Designing a minibinder against a PilZ domain protein

The target is a PilZ domain-containing protein from Spirochaetota.

Target sequence: MSIDNRRAPRFRDFARARLDELCHMSGYLEDISLHGCRVRFPHSFEIDTDQEYTLSILPTLRSGLREFSLRVQPQWTEASADSIEIGFCVLPSPGIQLYGRYVELLSRLEVEQLQEA

Starting minibinder sequence: MSEIERLAEGYARVLREVLRRLREEGREEDREDIELIEQMLEFYEDGEAAAAVIFAIEAVRRLARKAAAQ

Here is the predicted structure of the unmutated complex.
Amino acid sequence: MSIDNRRAPRFRDFARARLDELCHMSGYLEDISLHGCRVRFPHSFEIDTDQEYTLSILPTLRSGLREFSLRVQPQWTEASADSIEIGFCVLPSPGIQLYGRYVELLSRLEVEQLQEA
Amino acid sequence: MSEIERLAEGYARVLREVLRRLREEGREEDREDIELIEQMLEFYEDGEAAAAVIFAIEAVRRLARKAAAQ
């Protein structure tokens, strides 16, 4: 059994993400950690890895958390014809407390799943 | 204790020492770093381990950049 991905389960049922400065469509949170997150958007667009952006996270209803926003900086991108995947680092900003609670929640849920199995 | 809590504890131990030294030196250029570490420690004491770690990562990054620039 792999331990590597237990804190950041796959995002099929995971939070949505919005990058309103660049994209009108929501993306999906694919991976999350205390260092940052990975998001896939359903169309390609240009993004500057030297700039900071506001990323909005819309957690699942299970989390009990409301929508919150983060300052982020893209670290890398992987674009295709019809989507883009972006790795963000998360910067100190007012939304950090909720982001931290979300990461802790997901980590706790993954541990509970392993104990039940 | 969770991995996040263990990480926060380690950062808090180190950064308390860094904070003491920055306060003793009293340099204006360190004021923002002092505030960031104080905020990190407040999150830690309030049981917000993940927020504390995120702030700690930034504090360490800033201090490392200042050391490299000198």
């Amino acid at each position: 059994m792999s331990i590597d991905n237990r804190r950041a389960p796959r995002f099929r049922d995971f939070a949505r993400a919005r990058l309103d400065e660049l994209c009108h469509m929501s993306g999906y949170l694919e991976d999350i950690s205390l260092h940052g997150c990975r998001v896939r958007f359903p169309h390609s667009f240009e993004i500057d890895t030297d700039q900071e952006y506001t990323l909005s996270i819309l957690p699942t209803l299970r989390s009990g958390l409301r929508e919150f926003s983060l300052r982020v900086q893209p670290q890398w991108t992987e674009a295709s014809a019809d989507s883009i995947e972006i790795g963000f680092c998360v910067l100190p900003s007012p939304g950090i407390q909720l982001y931290g609670r979300y990461v802790e929640l997901l980590s706790r849920l993954e541990v509970e799943q392993l104990q039940e199995a | 204790m969770s991995e996040i809590e263990r990480l926060a504890e380690g950062y808090a131990r180190v950064l308390r020492e860094v904070l003491r030294r920055l306060r003793e030196e009293g340099r204006e250029e360190d004021r923002e770093d002092i505030e960031l570490i104080e905020q990190m420690l407040e999150f830690y004491e309030d049981g917000e381990a993940a927020a504390a770690v995120i702030f700690a990562i930034e504090a360490v990054r800033r201090l490392a950049r200042k050391a490299a620039a000198q």

All the structures and binding outcomes described here are computed predictions, not measurements.

A change is made to the binder: Phe43Tyr, in its second helix. The predicted outcome for binding is essentially no change. The mutation adds a hydroxyl to an aromatic ring, but neither version can be placed reliably on the target, so there are no contacts to compare. The starting sequence remains the current lead.

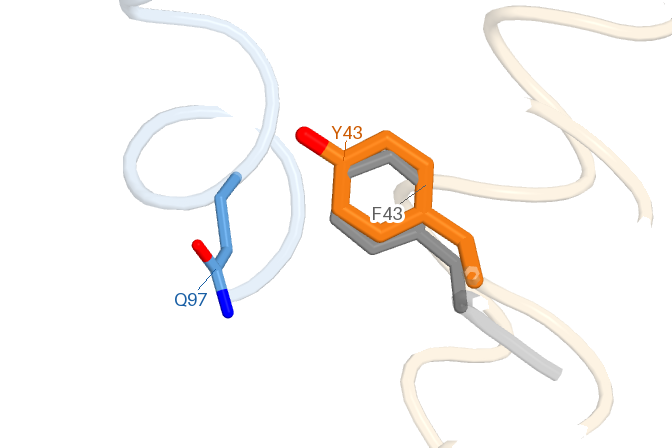
Phe43Tyr near the target's Gln97, with the old side chain in gray, the new one in orange and the target in blue. The close-ups each come from a single predicted structure, whose polar contacts are dashed; the text follows the consensus of the predictions, so the two can differ.

Under Glu58Ile, in the third helix, the binder's predicted affinity moves sharply upward. The binder now settles into a definite position, with Ile58 against the target's Leu91 and Pro92, where a strand runs into a loop. A likely reason is that this nonpolar patch suits a hydrocarbon side chain, whereas glutamate would have to shed water and get little in return. This design becomes the current lead.

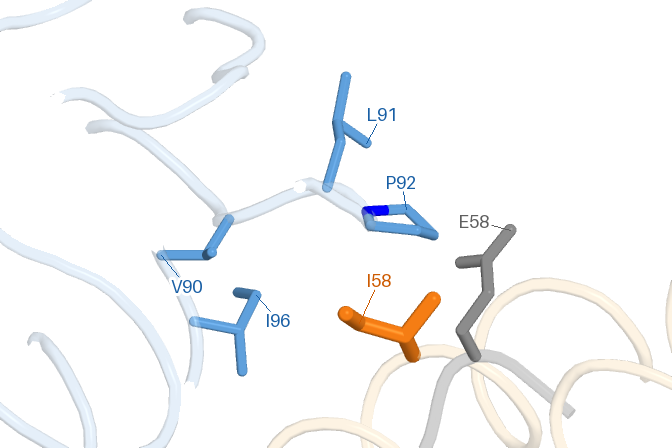
Glu58Ile beside the target's Val90, Leu91, Pro92 and Ile96.

By the model's reckoning, the design with Phe43Tyr and Ile58Asp is a far weaker binder than the current lead. Beforehand, the binder's Phe43 rests on the target's Gln97, and its Ile58 on Leu91 and Pro92. Afterward, no dependable arrangement emerges. Returning a negative charge to the nonpolar patch is the probable cause, although two mutations are made at once. Neither is kept.

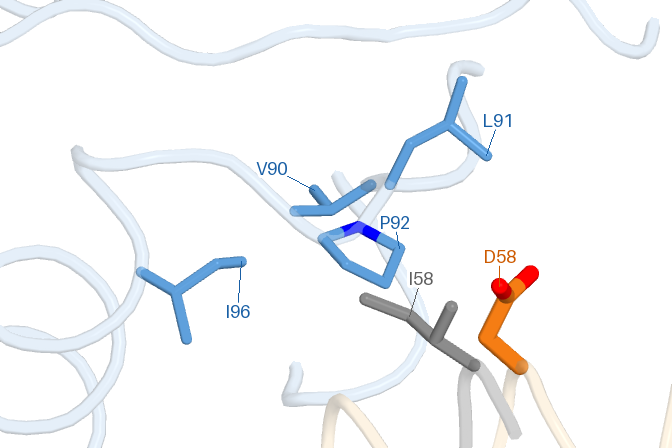
Ile58Asp with the target's Val90, Leu91, Pro92 and Ile96.

Relative to the current lead, Ala59Thr makes the modelled interaction with the target stronger. Neither alanine nor threonine at this third-helix position keeps up any contact with the target, so the contacts do not explain the gain. Thr59 is carried forward alongside Ile58.

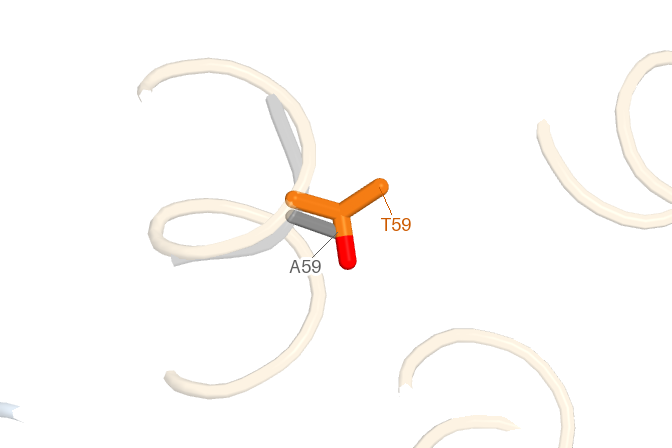
Ala59Thr, with no target residue near enough to be drawn.

If I had to sum up the prediction for Ala51Arg with Ile54Tyr, it would be much worse. Both sit in the third helix. In the current lead, Ala51 grazes the target's Ile96, Gln97 and Gly100, while Ile54 nestles among the target's Leu34, Ile96 and Tyr99. With two larger side chains, the binder loses its well-defined placement. Crowding against the target's helix seems plausible, though either mutation could be responsible, and both are dropped.

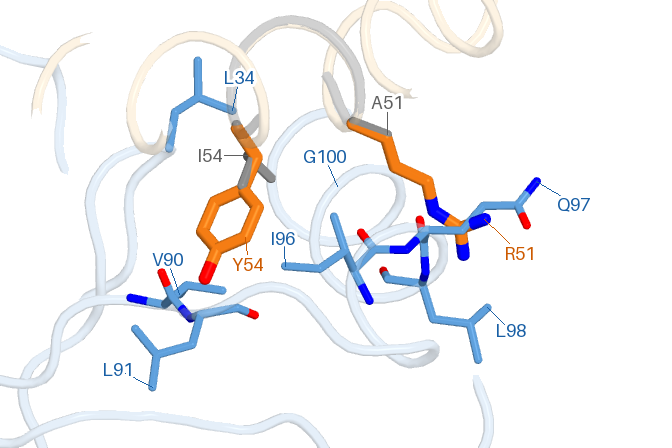
Ile54Tyr and Ala51Arg laid onto the earlier design's pose, near target residues including Leu34, Ile96, Gln97 and Gly100.

Two changes are made to the binder's second helix: Glu32Lys and Phe43Tyr. The predicted outcome for binding is an improvement. Tyr43 lies against the target's Gln97 as phenylalanine did, and position 32 has no lasting contact with either charge. Elsewhere, the binder's Phe55 picks up the target's Pro92. The earlier neutral result for Phe43Tyr comes from a binder with no settled position, so it cannot tell us which mutation helps here. Both join the current lead.

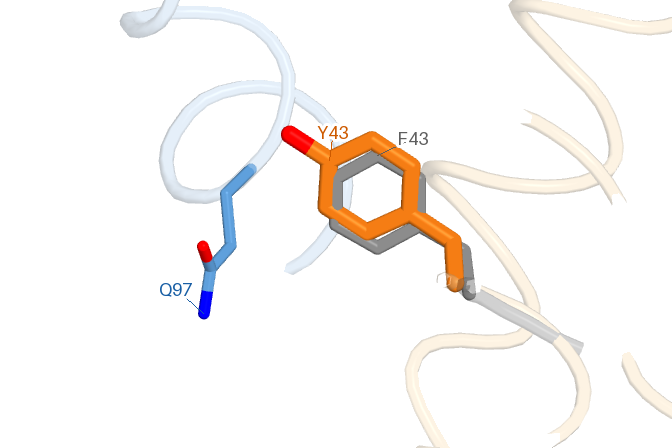
Phe43Tyr next to the target's Gln97.

Under Phe55Tyr and Ile58Tyr, both in the third helix, the computed affinity hardly moves. Tyr55 keeps phenylalanine's contacts with the target's Pro92 and Ile96 and adds a hydrogen bond to the backbone of Ser93. Tyr58 covers the target's Leu91 and Pro92, as isoleucine did. The target's Glu104 also meets the binder's Ala50, hydrogen bonding to its backbone, and is no longer near the like charge of the binder's Glu5. Perhaps the new hydrogen bonds only repay the cost of taking polar groups out of water. The current lead is unchanged.

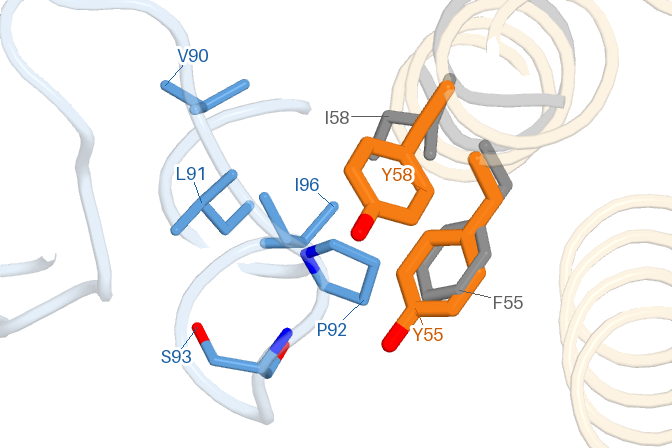
Ile58Tyr and Phe55Tyr with the target's Val90, Leu91, Pro92, Ser93 and Ile96.

The design with Leu36Asn, Glu48Pro and Ile57Phe is, by the model's reckoning, about as good a binder as the current lead. Glu48, in a binder loop, makes a hydrogen bond to the target's Gln97 and a salt bridge with Arg101. Proline can make neither, but lies against both residues and Gly100. Asn36 loosens the second helix's contact with the target's Pro92, while Phe57 keeps isoleucine's place on the target's Leu34 and His35. The backbone of the binder's Ala49 and Ala50 gains hydrogen bonds to the target's Glu104. Gains and losses may cancel, and the mutations are set aside.

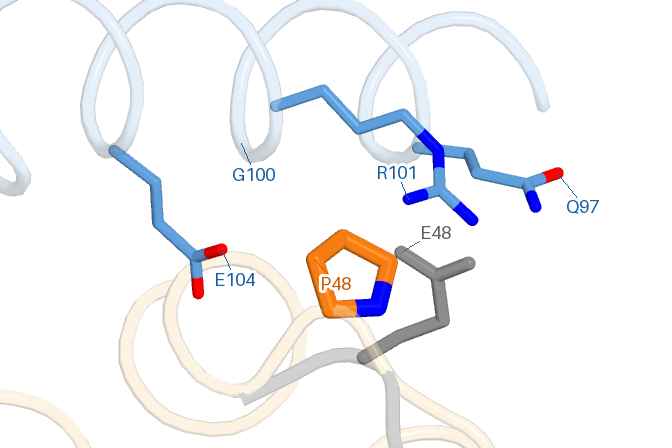
Glu48Pro with the target's Gln97, Gly100, Arg101 and Glu104.

Relative to the current lead, Leu7Met, Glu45Arg and Phe55Met make the predicted interaction stronger. In the first helix, Met7 rests on the target's Leu34, which leucine only brushed. Met55 keeps the target's Ile96 but gives up Pro92, and position 45 has no consistent partner before or after. The binder's Ala50, Ala51 and Ile58 now also press against the target's Glu104, Ile96 and Val90, respectively. Flexible methionines may let the helices seat more closely, but no single mutation can be credited. All three are carried forward.

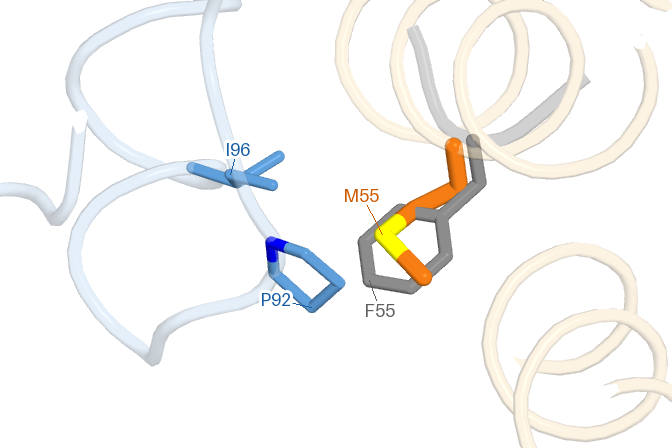
Phe55Met beside the target's Pro92 and Ile96.

For Tyr43Ser with Ile57Gln, the short version of the prediction is far worse. Serine does not reach the target's Gln97 as the ring did, and polar Gln57 only skims the target's Leu34 and His35, where isoleucine sat snugly. The binder's Glu48 also loses its hold on Gln97, and its Leu36 leaves the target's Pro92. Losing nonpolar surface on two helices seems to loosen the wider interface, so the current lead stays.

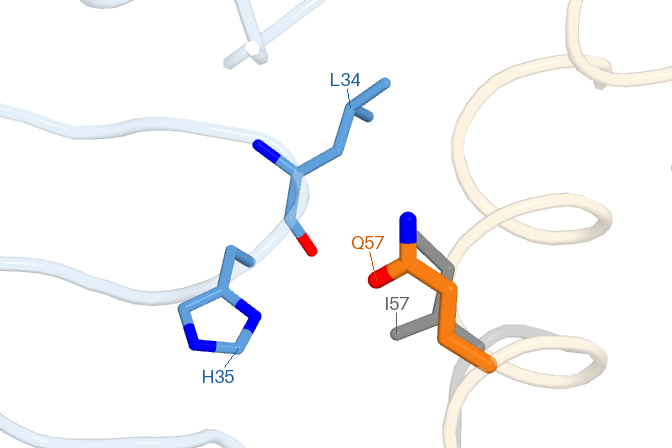
Ile57Gln beside the target's Leu34 and His35.

Modelling suggests that, with Ala50Val and Ile58Tyr, the binder loses a great deal of affinity. Val50 keeps alanine's contacts with the target's Gly100 and Glu104 and adds Val103. Tyr58 stays on the target's Leu91 and Pro92 but loses Val90, and the binder's Ile4 comes away from the target's Glu104. Since an earlier design tolerates Tyr58, valine may be wedging the helices apart, but that design differs elsewhere too, so the cause is uncertain. Neither mutation is kept.

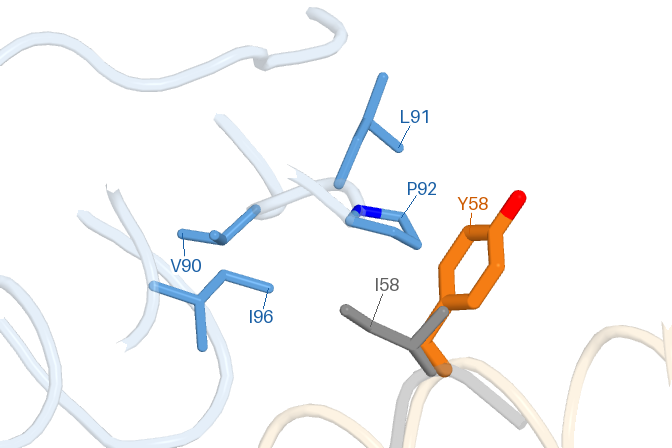
Ile58Tyr with the target's Val90, Leu91, Pro92 and Ile96.

Three changes are made to the binder's third helix: Ala50Lys, Ala51Asn and Ile54Val. The predicted outcome is a steep decline, with no reliable bound arrangement. The two alanines lie right against the target's helix, at Gly100 and Glu104 and at Ile96, where larger polar side chains may not fit. Valine also removes a carbon from the side chain that meets the target's Leu34, Ile96 and Tyr99. These effects cannot be separated, and the design is discarded.

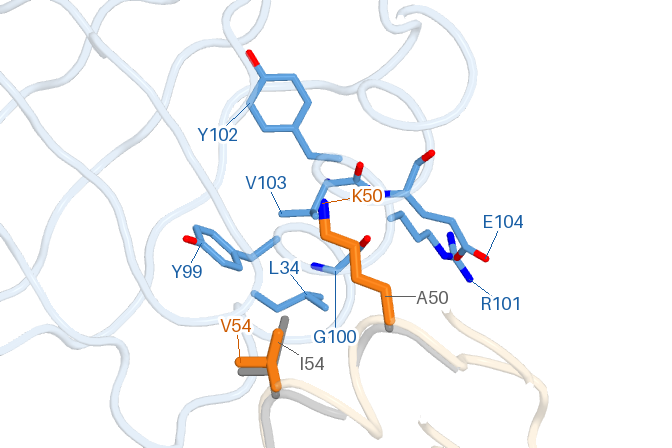
Ile54Val and Ala50Lys laid onto the earlier design's pose, with the target's Leu34 and Tyr99 through Glu104.

Under Tyr43Gln, Ala51Gly and Ile58Leu, the expected affinity moves far downward. Gln43 and Gly51 make only glancing contact where their predecessors sat firmly on the target's Gln97 and Ile96. Leu58 keeps the target's Leu91 and Pro92 but misses Val90, and the binder's Ile57 slips off the target's Leu34. Several small losses of fit probably add up, and glycine may also destabilize the third helix. The current lead stands.

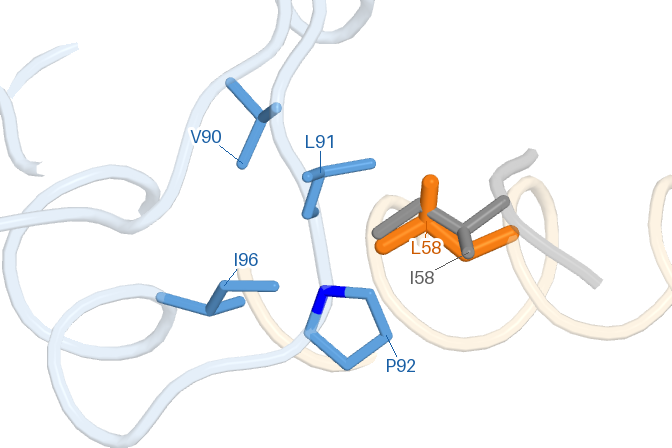
Ile58Leu with the target's Val90, Leu91, Pro92 and Ile96.

By the model's reckoning, the design with Glu48Arg, Ala49Pro and Ile54Ser is a much weaker binder than the current lead. Its position on the target becomes uncertain. Arginine would put a positive charge where glutamate pairs with the target's Arg101, and serine would leave the hydrophobic site at the target's Leu34, Ile96 and Tyr99 poorly filled. Ala49 has no regular contact, though proline could alter the start of the third helix. Any of these might contribute, and none is retained.

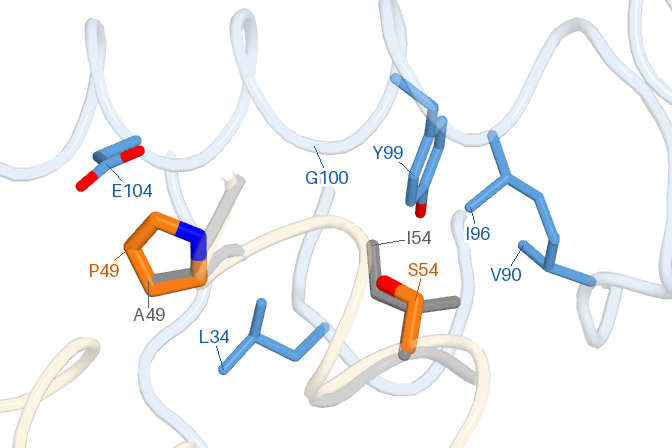
Ile54Ser and Ala49Pro laid onto the earlier design's pose, near target residues including Leu34, Ile96, Tyr99 and Glu104.

Relative to the current lead, Ala50Gly, Ala51Met and Ile58Val make the computed interaction far weaker. Again the binder cannot be placed with confidence. Glycine and valine trim side chains that touch the target's Gly100 and Glu104 and its Val90 to Pro92 stretch, while methionine adds bulk where alanine already meets the target's Ile96. A mix of gaps and crowding is a reasonable guess. The mutations are dropped.

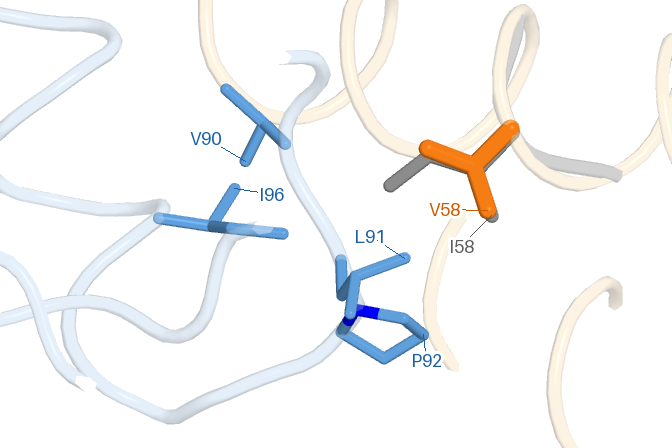
Ile58Val laid onto the earlier design's pose, with the target's Val90, Leu91, Pro92 and Ile96.

If I had to sum up the predicted effect of Arg61Gln in a word, it would be neutral. This third-helix arginine only brushes the target's His35 and Cys89. Glutamine gives up even that, while the binder's Met55 gains contact with the target's Pro92. The position appears to be peripheral, and the current lead keeps its arginine.

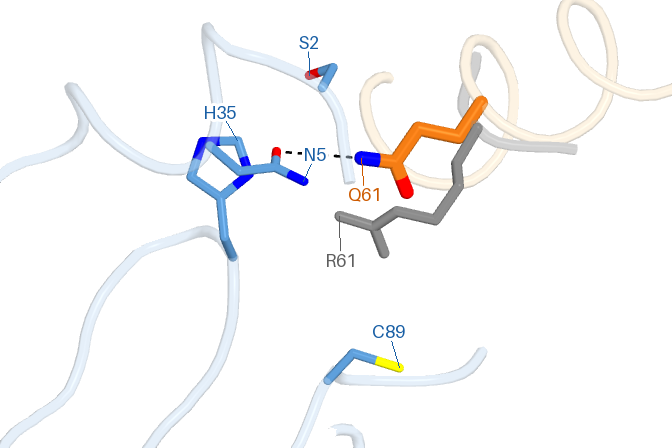
Arg61Gln with the target's Ser2, Asn5, His35 and Cys89.

The best design overall carries Leu7Met, Glu32Lys, Phe43Tyr, Glu45Arg, Phe55Met, Glu58Ile and Ala59Thr. It has a confidently modelled interface and is predicted to bind far better than the starting minibinder.

Final sequence: MSEIERMAEGYARVLREVLRRLREEGREEDRKDIELIEQMLEYYRDGEAAAAVIMAIITVRRLARKAAAQ

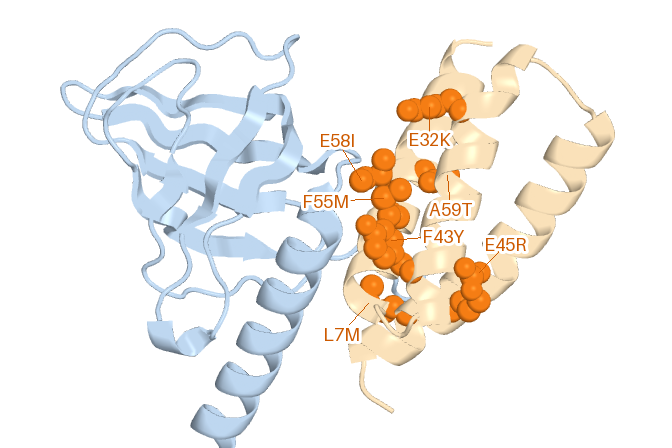
The final complex, with the target in pale blue, the binder in pale orange and the side chains that differ from the start as orange spheres.

For this target, the predictions favor a hydrophobic face on the binder's third helix. The clearest evidence is at position 58, where isoleucine covers the target's Val90, Leu91 and Pro92. The other interface preferences rest mostly on combined mutations and are less certain. They point to isoleucine at 54 for the target's Leu34, Ile96 and Tyr99, a nonpolar residue at 57 for Leu34 and His35, methionine at 55 for Ile96, and small alanines at 50 and 51 against the target's helix.

Around that face, the predictions favor methionine at binder position 7 on the target's Leu34, an aromatic ring at 43 on its Gln97, and glutamate at 48 between its Gln97 and Arg101, though one design tolerates proline there. They argue against an acidic residue at 58, against enlarging or removing the side chains at 50 and 51, against resizing the one at 54, and against polar replacements at 54 and 57.